Ranking nanobody variants against a tail assembly chaperone

The starting design is a 116-residue nanobody with no reliably predicted position on its target, a tail assembly chaperone from Lactobacillaceae. All structures and binding effects here are computed predictions, not experimental measurements.

Target sequence: MTVKINAKKLGIKAPVEVKESNRNFLKILKIQKQMLKVQTLSEDASDEDLLTTTIESNEAVIDFITDILRLDSKHADKLMDLSTEETGELMQQIILKLQHQDPEELNEAQADEAEEQLTETEKK

Starting nanobody: QLQLVESGGGLVQAGGSMRLSCAASGTIRNYVVGWHRQAPGKQRELVAKLGSVGTYWDDSVKGRFTISRDNTKNTVYLQMNSLKVEDTAVYYCAARSTFAPFLKYWGQGTQVTVSS

This is the structural model for those sequences.
Amino acid sequence: MTVKINAKKLGIKAPVEVKESNRNFLKILKIQKQMLKVQTLSEDASDEDLLTTTIESNEAVIDFITDILRLDSKHADKLMDLSTEETGELMQQIILKLQHQDPEELNEAQADEAEEQLTETEKK
Amino acid sequence: QLQLVESGGGLVQAGGSMRLSCAASGTIRNYVVGWHRQAPGKQRELVAKLGSVGTYWDDSVKGRFTISRDNTKNTVYLQMNSLKVEDTAVYYCAARSTFAPFLKYWGQGTQVTVSS
């Protein structure tokens, strides 16, 4: 079972297929743990702590995307040219699709399921 | 640069309700968003924040306040119920970049006054 990732920002025209595997879900958990560090930062965090967390988070996101999409050196280099905002959006697409929590896809799927339920079994 | 503009503050009677809004000038999807408040003569304190992995609440507002956001409208909300006089403060919207946590943005603040 695979999900399709839009990686056109990396110069990859066709969707990248990513397996729904235990290996890939563990990679998701690891990146989510790193992102939790940002949310739990003390409001009094020092500049050194903030900078350290920023470096770690950016390295972890780049490594996650490179690894899970199996990017070659050409496309990994294009990833390094993306903005932090673009990089974060790509990471979020990957996570949400692999967890079947992409709001855009979920809204379409939920609407389709509701219509099927209404036509097959419905009374309300 | 992300700009944040609060609205919805004002005067409210104790026990009442009020909803604050914070409009962002750009996407907030990849931000940890939240509300802080500063009462006269006190330090600014975190009220609530909302990230991709959950919500934090200050104990003094748990059960009375609800933070939410609408990523399609780039807006953050704070619903405040059962207001107390001690909730009187200037309320600030804040957003911290997930990938560059050194970048934190603040709104101008909106006054909330709870009369007894």

Residues are numbered sequentially along each chain, not by an antibody scheme, and CDR1, CDR2 and CDR3 are the nanobody's variable loops. Every mutation is in the binder. Each mutant is made from the best design so far, the incumbent, and compared with it.

1. Q: What does V32D do in CDR1, where the valine has no dependable contacts? A: Predicted affinity falls, and the start remains the incumbent. The mutant cannot be placed reliably either, so contacts offer no explanation, though a charge may be costly where a small hydrophobic side chain sat.

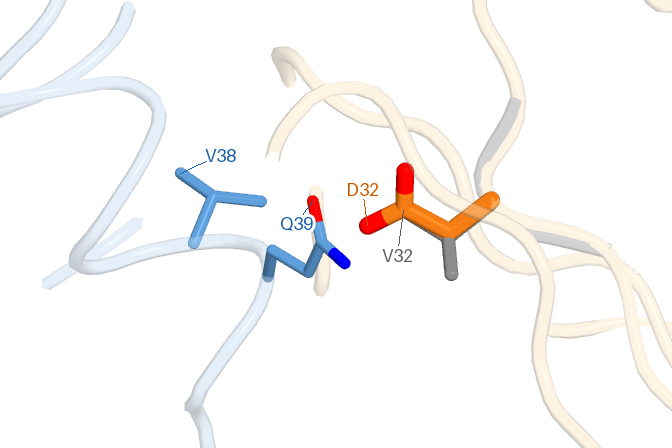
V32D near target Val38 and Gln39, with the old binder laid onto the new pose and, as in all close-ups, the old side chain gray, the new orange and target residues blue. Dashes in these pictures mark polar contacts in a single prediction; the description keeps to bonds found in a majority of the models.

2. Q: How does N30F fare, putting an aromatic ring in place of a CDR1 asparagine with no established partners? A: It ranks about level with the start and is not kept. The pose stays uncertain, so this says little about what the position needs in a formed interface.

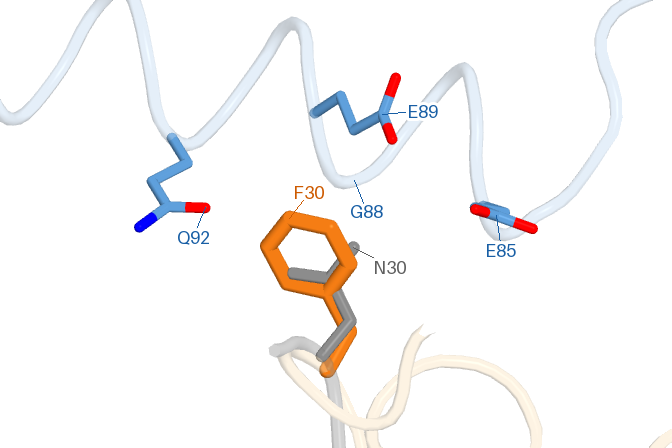
N30F beside target Glu85, Gly88, Glu89 and Gln92.

3. Q: What follows from R96N, which shortens and neutralizes a CDR3 arginine whose contacts are unknown? A: The calculation disfavors it. Arginine's length or charge may matter, but neither design docks clearly enough to show how.

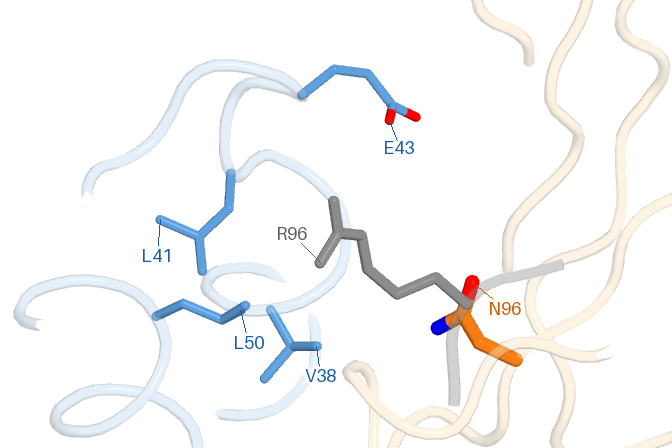
R96N with target Val38, Leu41, Glu43 and Leu50.

4. Q: Binder Thr55, in CDR2, likewise has no assignable contacts, so what does T55Y change? A: Predicted affinity is essentially unchanged, and the start stays. The much larger tyrosine leaves the binder's placement unresolved.

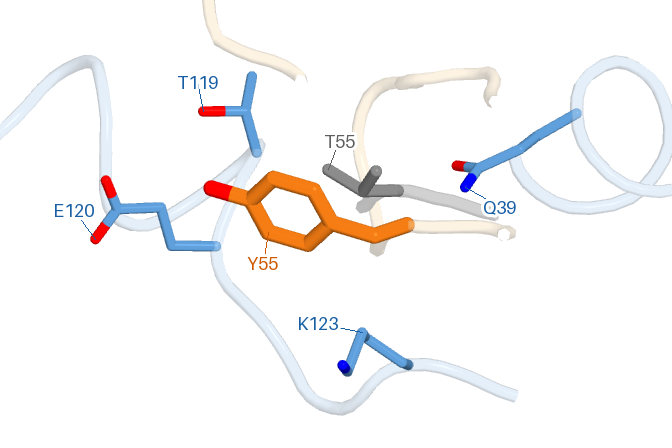
T55Y with target Gln39, Thr119, Glu120 and Lys123.

5. Q: What happens when F99L swaps a CDR3 phenylalanine, also without defined partners, for leucine? A: Predicted affinity rises, and this mutant becomes the incumbent. A credible pose appears, with binder Leu99 against target Met35, Val61, Thr84 and Gly88 and its backbone hydrogen-bonded to target Asn58. A branched aliphatic side chain probably fits among these helical residues more easily than a broad, rigid ring.

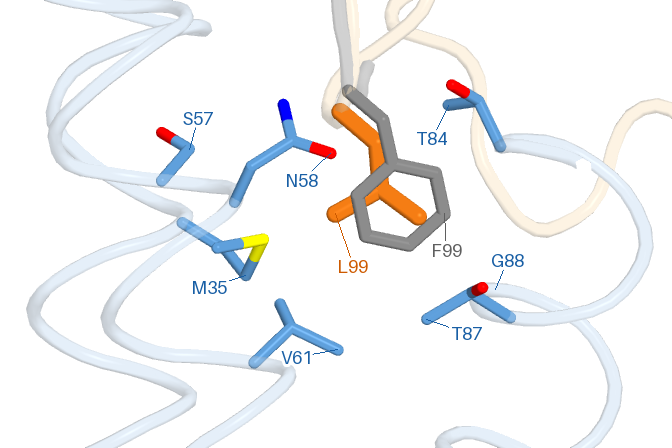
F99L among target Met35, Asn58, Val61, Thr84 and Gly88.

6. Q: In CDR1, Arg29 lies against target Gln92 and Leu96, while Asn30 touches target Gly88 and Gln92, hydrogen-bonding to the glycine's backbone and to the glutamine. What does R29I/N30R do? A: The pair makes a poorer predicted binder and is dropped. The pose becomes uncertain. Losing the asparagine's hydrogen bonds is a plausible cause, but the two mutations cannot be separated here.

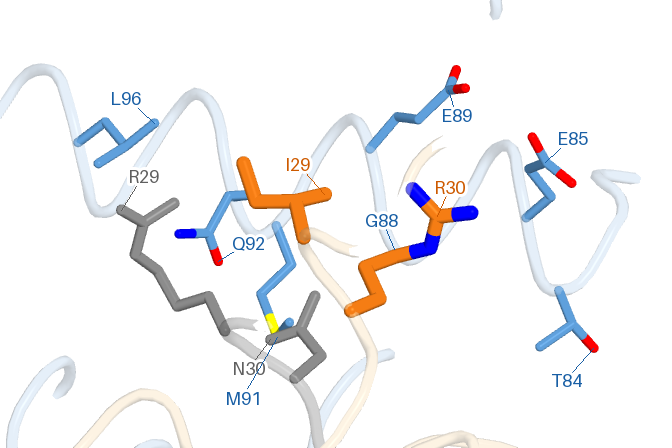
R29I/N30R near target Glu85, Gly88, Gln92 and Leu96.

7. Q: What about N30G alone, removing the side chain that bonds to target Gly88 and Gln92? A: It is inferior by the score, with no dependable placement. Asparagine's polar contacts may help hold CDR1 once an interface has formed, which would explain why N30F made little difference in the poorly placed start. Glycine may also loosen the loop.

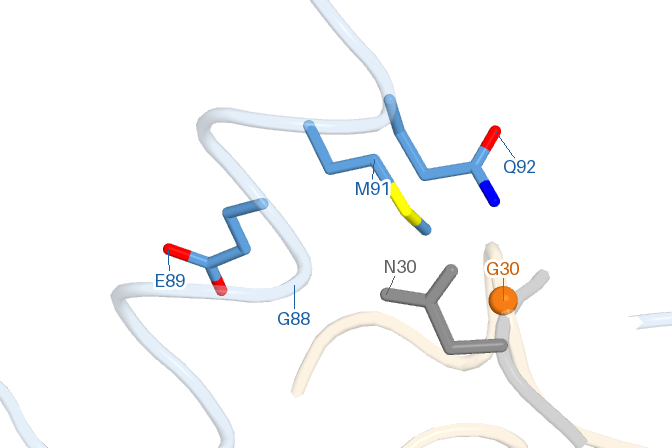
N30G beside target Gly88, Glu89, Met91 and Gln92.

8. Q: Binder Arg96 only grazes target Val38, Leu41 and Leu50, so how does R96S compare? A: Predicted affinity falls sharply, and the model no longer settles on a pose. Such light contacts do not explain the loss. Since asparagine also ranks lower here, the long, charged arginine may support the shape of CDR3.

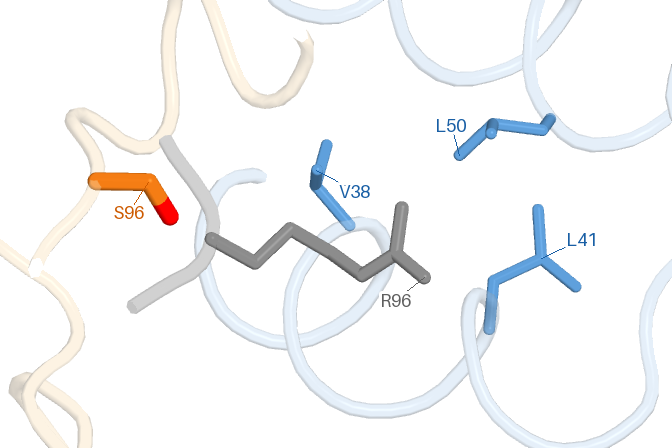
R96S with target Val38, Leu41 and Leu50.

9. Q: In CDR2, Val53 rests on target Leu36, and its backbone hydrogen-bonds to target Gln39. What is the effect of V53G? A: The mutant is disfavored by the calculation, and its docking is unclear. Glycine removes the hydrophobic contact and probably makes the bonding backbone more mobile.

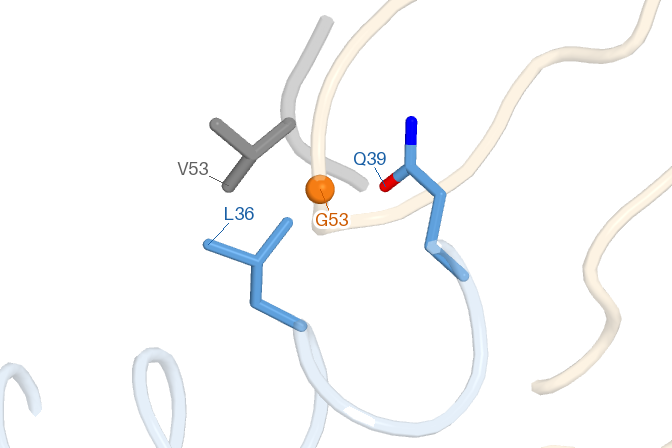
V53G laid onto the earlier design's pose, with target Leu36 and Gln39.

10. Q: How does R29H alter things where the arginine meets target Gln92 and Leu96? A: The calculation finds little difference, so the F99L design stays. The pose shifts, and His29 touches only target Gln92. Binder Leu99 gains target Ser57 and Thr87, while binder Asn30 loses its bond to Gln92 and binder Val32 leaves target Val38. These changes may cancel, and arginine seems dispensable here.

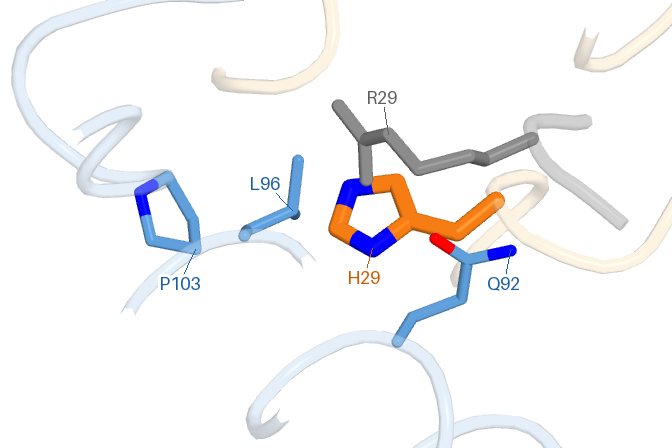
R29H near target Gln92, Leu96 and Pro103.

11. Q: Tyr31 in CDR1 hydrogen-bonds to target Glu85. What comes of Y31D? A: This is a poorer predicted binder, without a trustworthy pose. Aspartate lacks tyrosine's reach and hydroxyl donor, and its negative charge may be repelled by the glutamate.

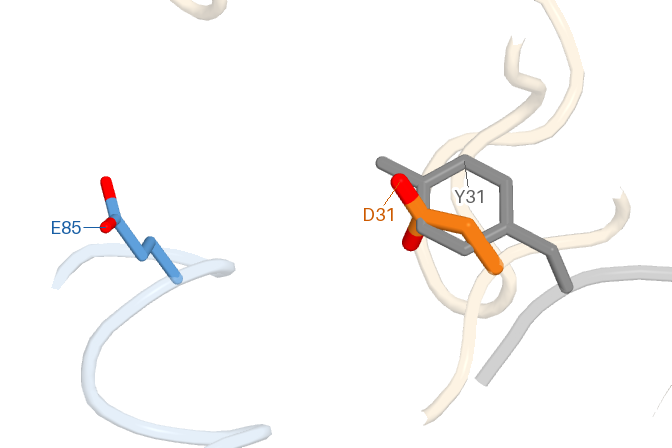
Y31D beside target Glu85.

12. Q: Pro101 in CDR3 sits against target Val38, Leu41, Thr53 and Thr54. What comes of P101L? A: The calculation favors it, and it joins F99L in the incumbent. Leu101 keeps target Val38, Thr53 and Thr54 and trades Leu41 for Leu50. Binder Thr27 gains a hydrogen bond to target Glu89, and binder Arg29 forms salt bridges with target Asp102 and Glu104. Meanwhile, binder Asn30 loses its hydrogen bonds, and binder Val32 its contact with Val38. Leucine probably fills this helical surface better, though the CDR1 changes may contribute.

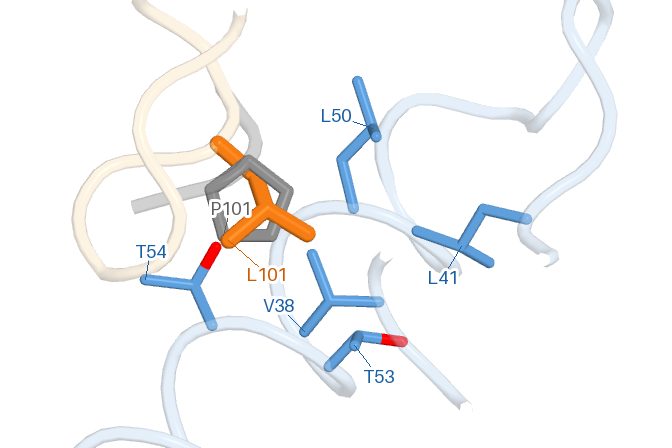
P101L among target Val38, Leu41, Leu50, Thr53 and Thr54.

13. Q: Binder Asn30 now rests on target Gly88, and the backbone of binder Gly54 bonds to target Gln39. How does N30W/G54Q fare? A: Predicted affinity drops steeply, and no clear pose remains. Tryptophan could crowd the helix at Gly88, or glutamine could distort a CDR2 turn that relies on glycine. Either or both may be responsible.

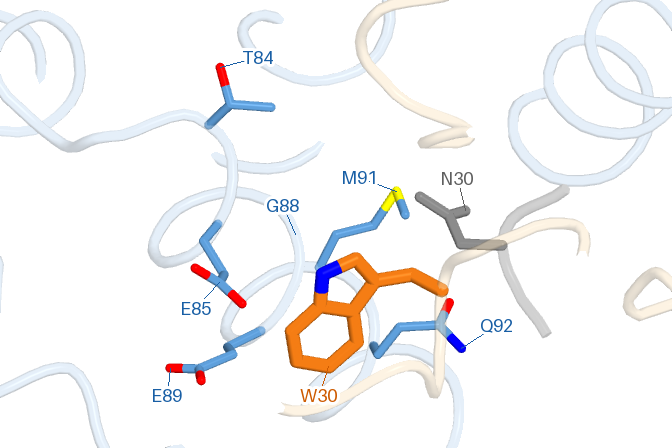
N30W near target Glu85, Gly88, Glu89 and Gln92.

14. Q: Lys49 in CDR2 leans on target Gln39, hydrogen-bonds to the backbones of target Gln39 and Leu41, and forms a salt bridge with target Glu43. What does K49N do? A: It is far inferior by the score and cannot be placed with confidence. Lysine's long, positive side chain suits backbone carbonyls and an acidic loop residue, whereas short, neutral asparagine probably cannot span them.

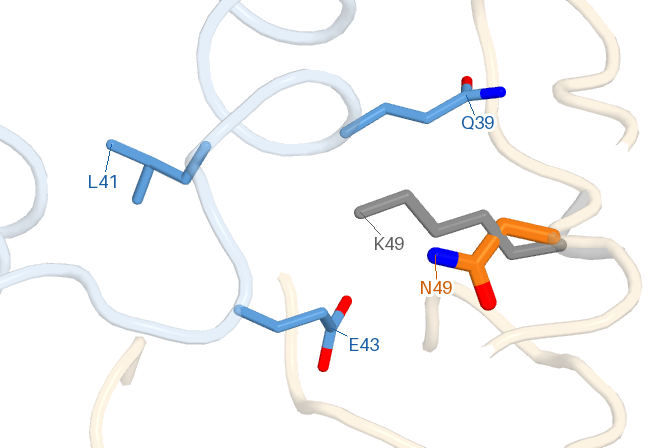
K49N laid onto the earlier design's pose, with target Gln39, Leu41 and Glu43.

15. Q: Binder Arg29 touches target Gln92, Leu96 and Glu104 and pairs its charge with target Asp102 and Glu104, while Ser97 in CDR3 has no consistent contact. What does R29I/S97H do? A: Predicted affinity rises greatly, and both mutations enter the incumbent. Ile29 rests on target Gln92, and His97 hydrogen-bonds to target Glu85. The arginine's salt bridges go, as do binder Thr27's bond to Glu89 and the packing of binder Lys49 on Gln39 and binder Leu99 on Thr87. The histidine's bond may outweigh these losses, but neither mutation is tested alone, so the credit belongs to the pair.

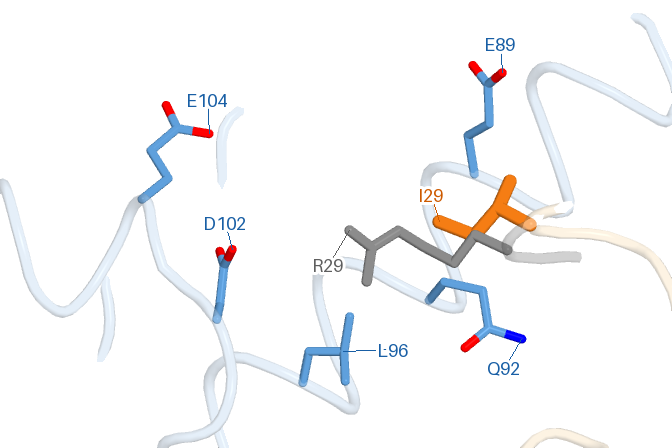
R29I with target Gln92, Leu96, Asp102 and Glu104.

16. Q: Binder Leu101 contacts target Val38, Leu50, Thr53 and Thr54, with a backbone hydrogen bond to Thr54. What happens when L101P restores the proline? A: The reversal is disfavored by the calculation. Pro101 reaches only target Leu41 and Thr54, and it has no backbone amide hydrogen to donate. Binder Asn30 gains a bond to the backbone of target Glu89, but binder Lys49, Thr98 and Phe102 lose target Glu43, Val38 and Asp47, respectively. Leucine thus outranks proline in both backgrounds, probably by seating CDR3 more fully.

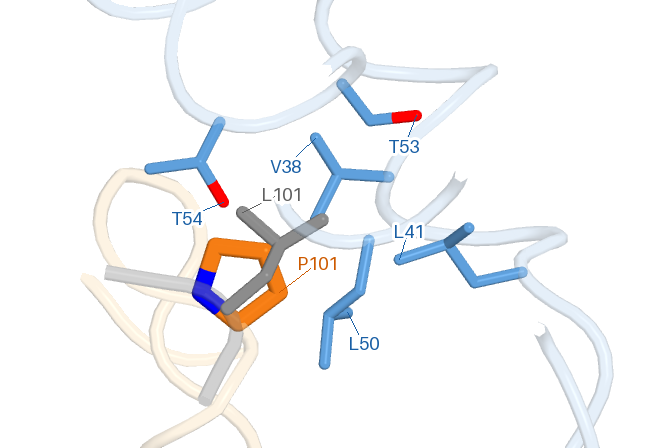
L101P among target Val38, Leu41, Leu50, Thr53 and Thr54.

17. Q: Binder Val53 now lies against target Gln32 and Leu36. What is the effect of V53Y? A: Predicted affinity falls. Tyr53 keeps both partners and adds target Met35 and a backbone hydrogen bond to target Gln39, so the contacts do not account for the result. With glycine also disfavored, a compact hydrophobic side chain seems to suit this position.

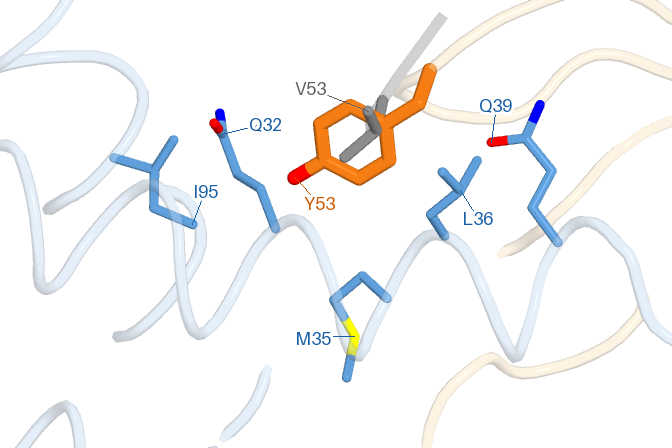
V53Y beside target Gln32, Met35, Leu36 and Gln39.

18. Q: Binder Asn30 hydrogen-bonds to the side chain and backbone of target Glu85 and touches Gly88. Binder Leu99 nestles against target Ser57, Asn58 and Val61, its backbone bonded to Asn58. How does N30R/L99G compare? A: It is a much poorer predicted binder, with an unresolved pose. The pair probably disrupts both a polar and a hydrophobic anchor, though each mutation's share is unknown.

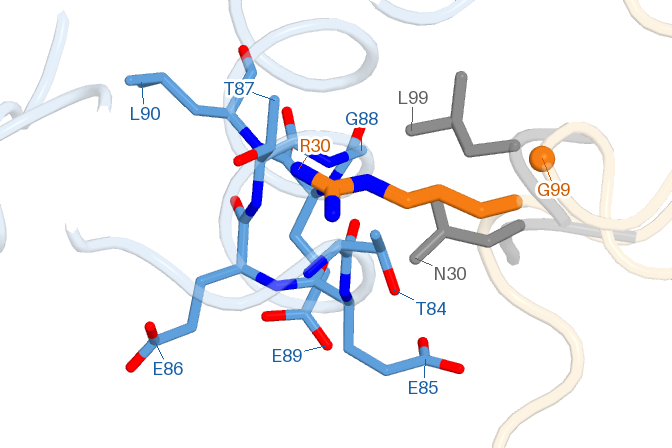
N30R/L99G laid onto the earlier design's pose, with target Thr84 through Leu90.

19. Q: What does L99Y do at the same contact with target Ser57, Asn58 and Val61? A: The calculation strongly disfavors it, and the binder has no dependable placement. Tyrosine and the original phenylalanine both rank below leucine, which suggests that the site accommodates aromatic rings poorly.

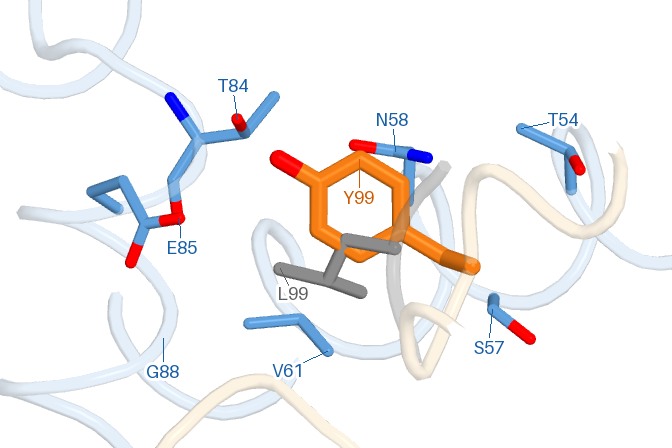
L99Y laid onto the earlier design's pose, with target Ser57, Asn58, Val61 and Thr84.

The best design overall is mutant 15, carrying R29I/S97H/F99L/P101L. It is a far better predicted binder than the start, and its interface is modelled with moderate confidence.

Final sequence: QLQLVESGGGLVQAGGSMRLSCAASGTIINYVVGWHRQAPGKQRELVAKLGSVGTYWDDSVKGRFTISRDNTKNTVYLQMNSLKVEDTAVYYCAARHTLALFLKYWGQGTQVTVSS

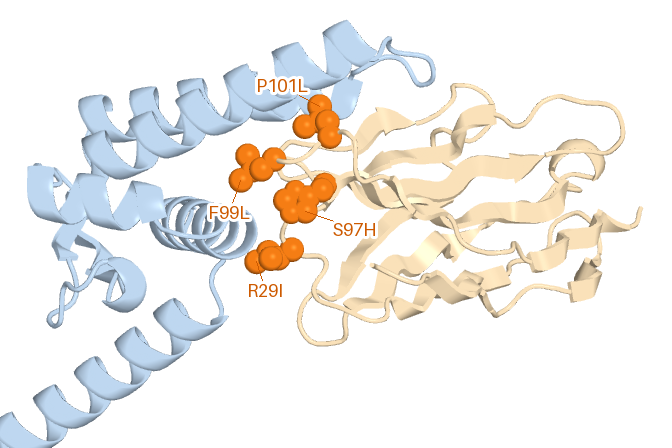
The final complex, with the target pale blue, the binder pale orange and side chains that differ from the start as orange spheres.

What does this target want from a binder? The predictions favor a hydrophobic CDR3 laid against its helices. Leucine suits binder position 99, by target Ser57, Asn58 and Val61, and position 101, by target Val38, Leu50, Thr53 and Thr54. Binder Thr98 and Phe102 extend that patch, though neither is varied.

Around this core, the predictions favor polar partners for the target's glutamates: a long, positive Lys49 for target Glu43, and hydrogen-bonding Asn30 and His97 for target Glu85. Compact hydrophobic residues sit alongside, with binder Val53 on target Gln32 and Leu36 and binder Ile29 on target Gln92. Ile29 and His97 are supported only as a pair. Binder Arg96 is also preferred over the shorter residues tried, despite little direct contact.

On the binder, the calculations argue against aromatic rings at 99, proline at 101, aspartate at 31 or 32, asparagine at 49, glycine at 30, and glycine or tyrosine at 53. Arginine or tryptophan at 30, glutamine at 54 and glycine at 99 are suspect too, although they appear only in double mutants.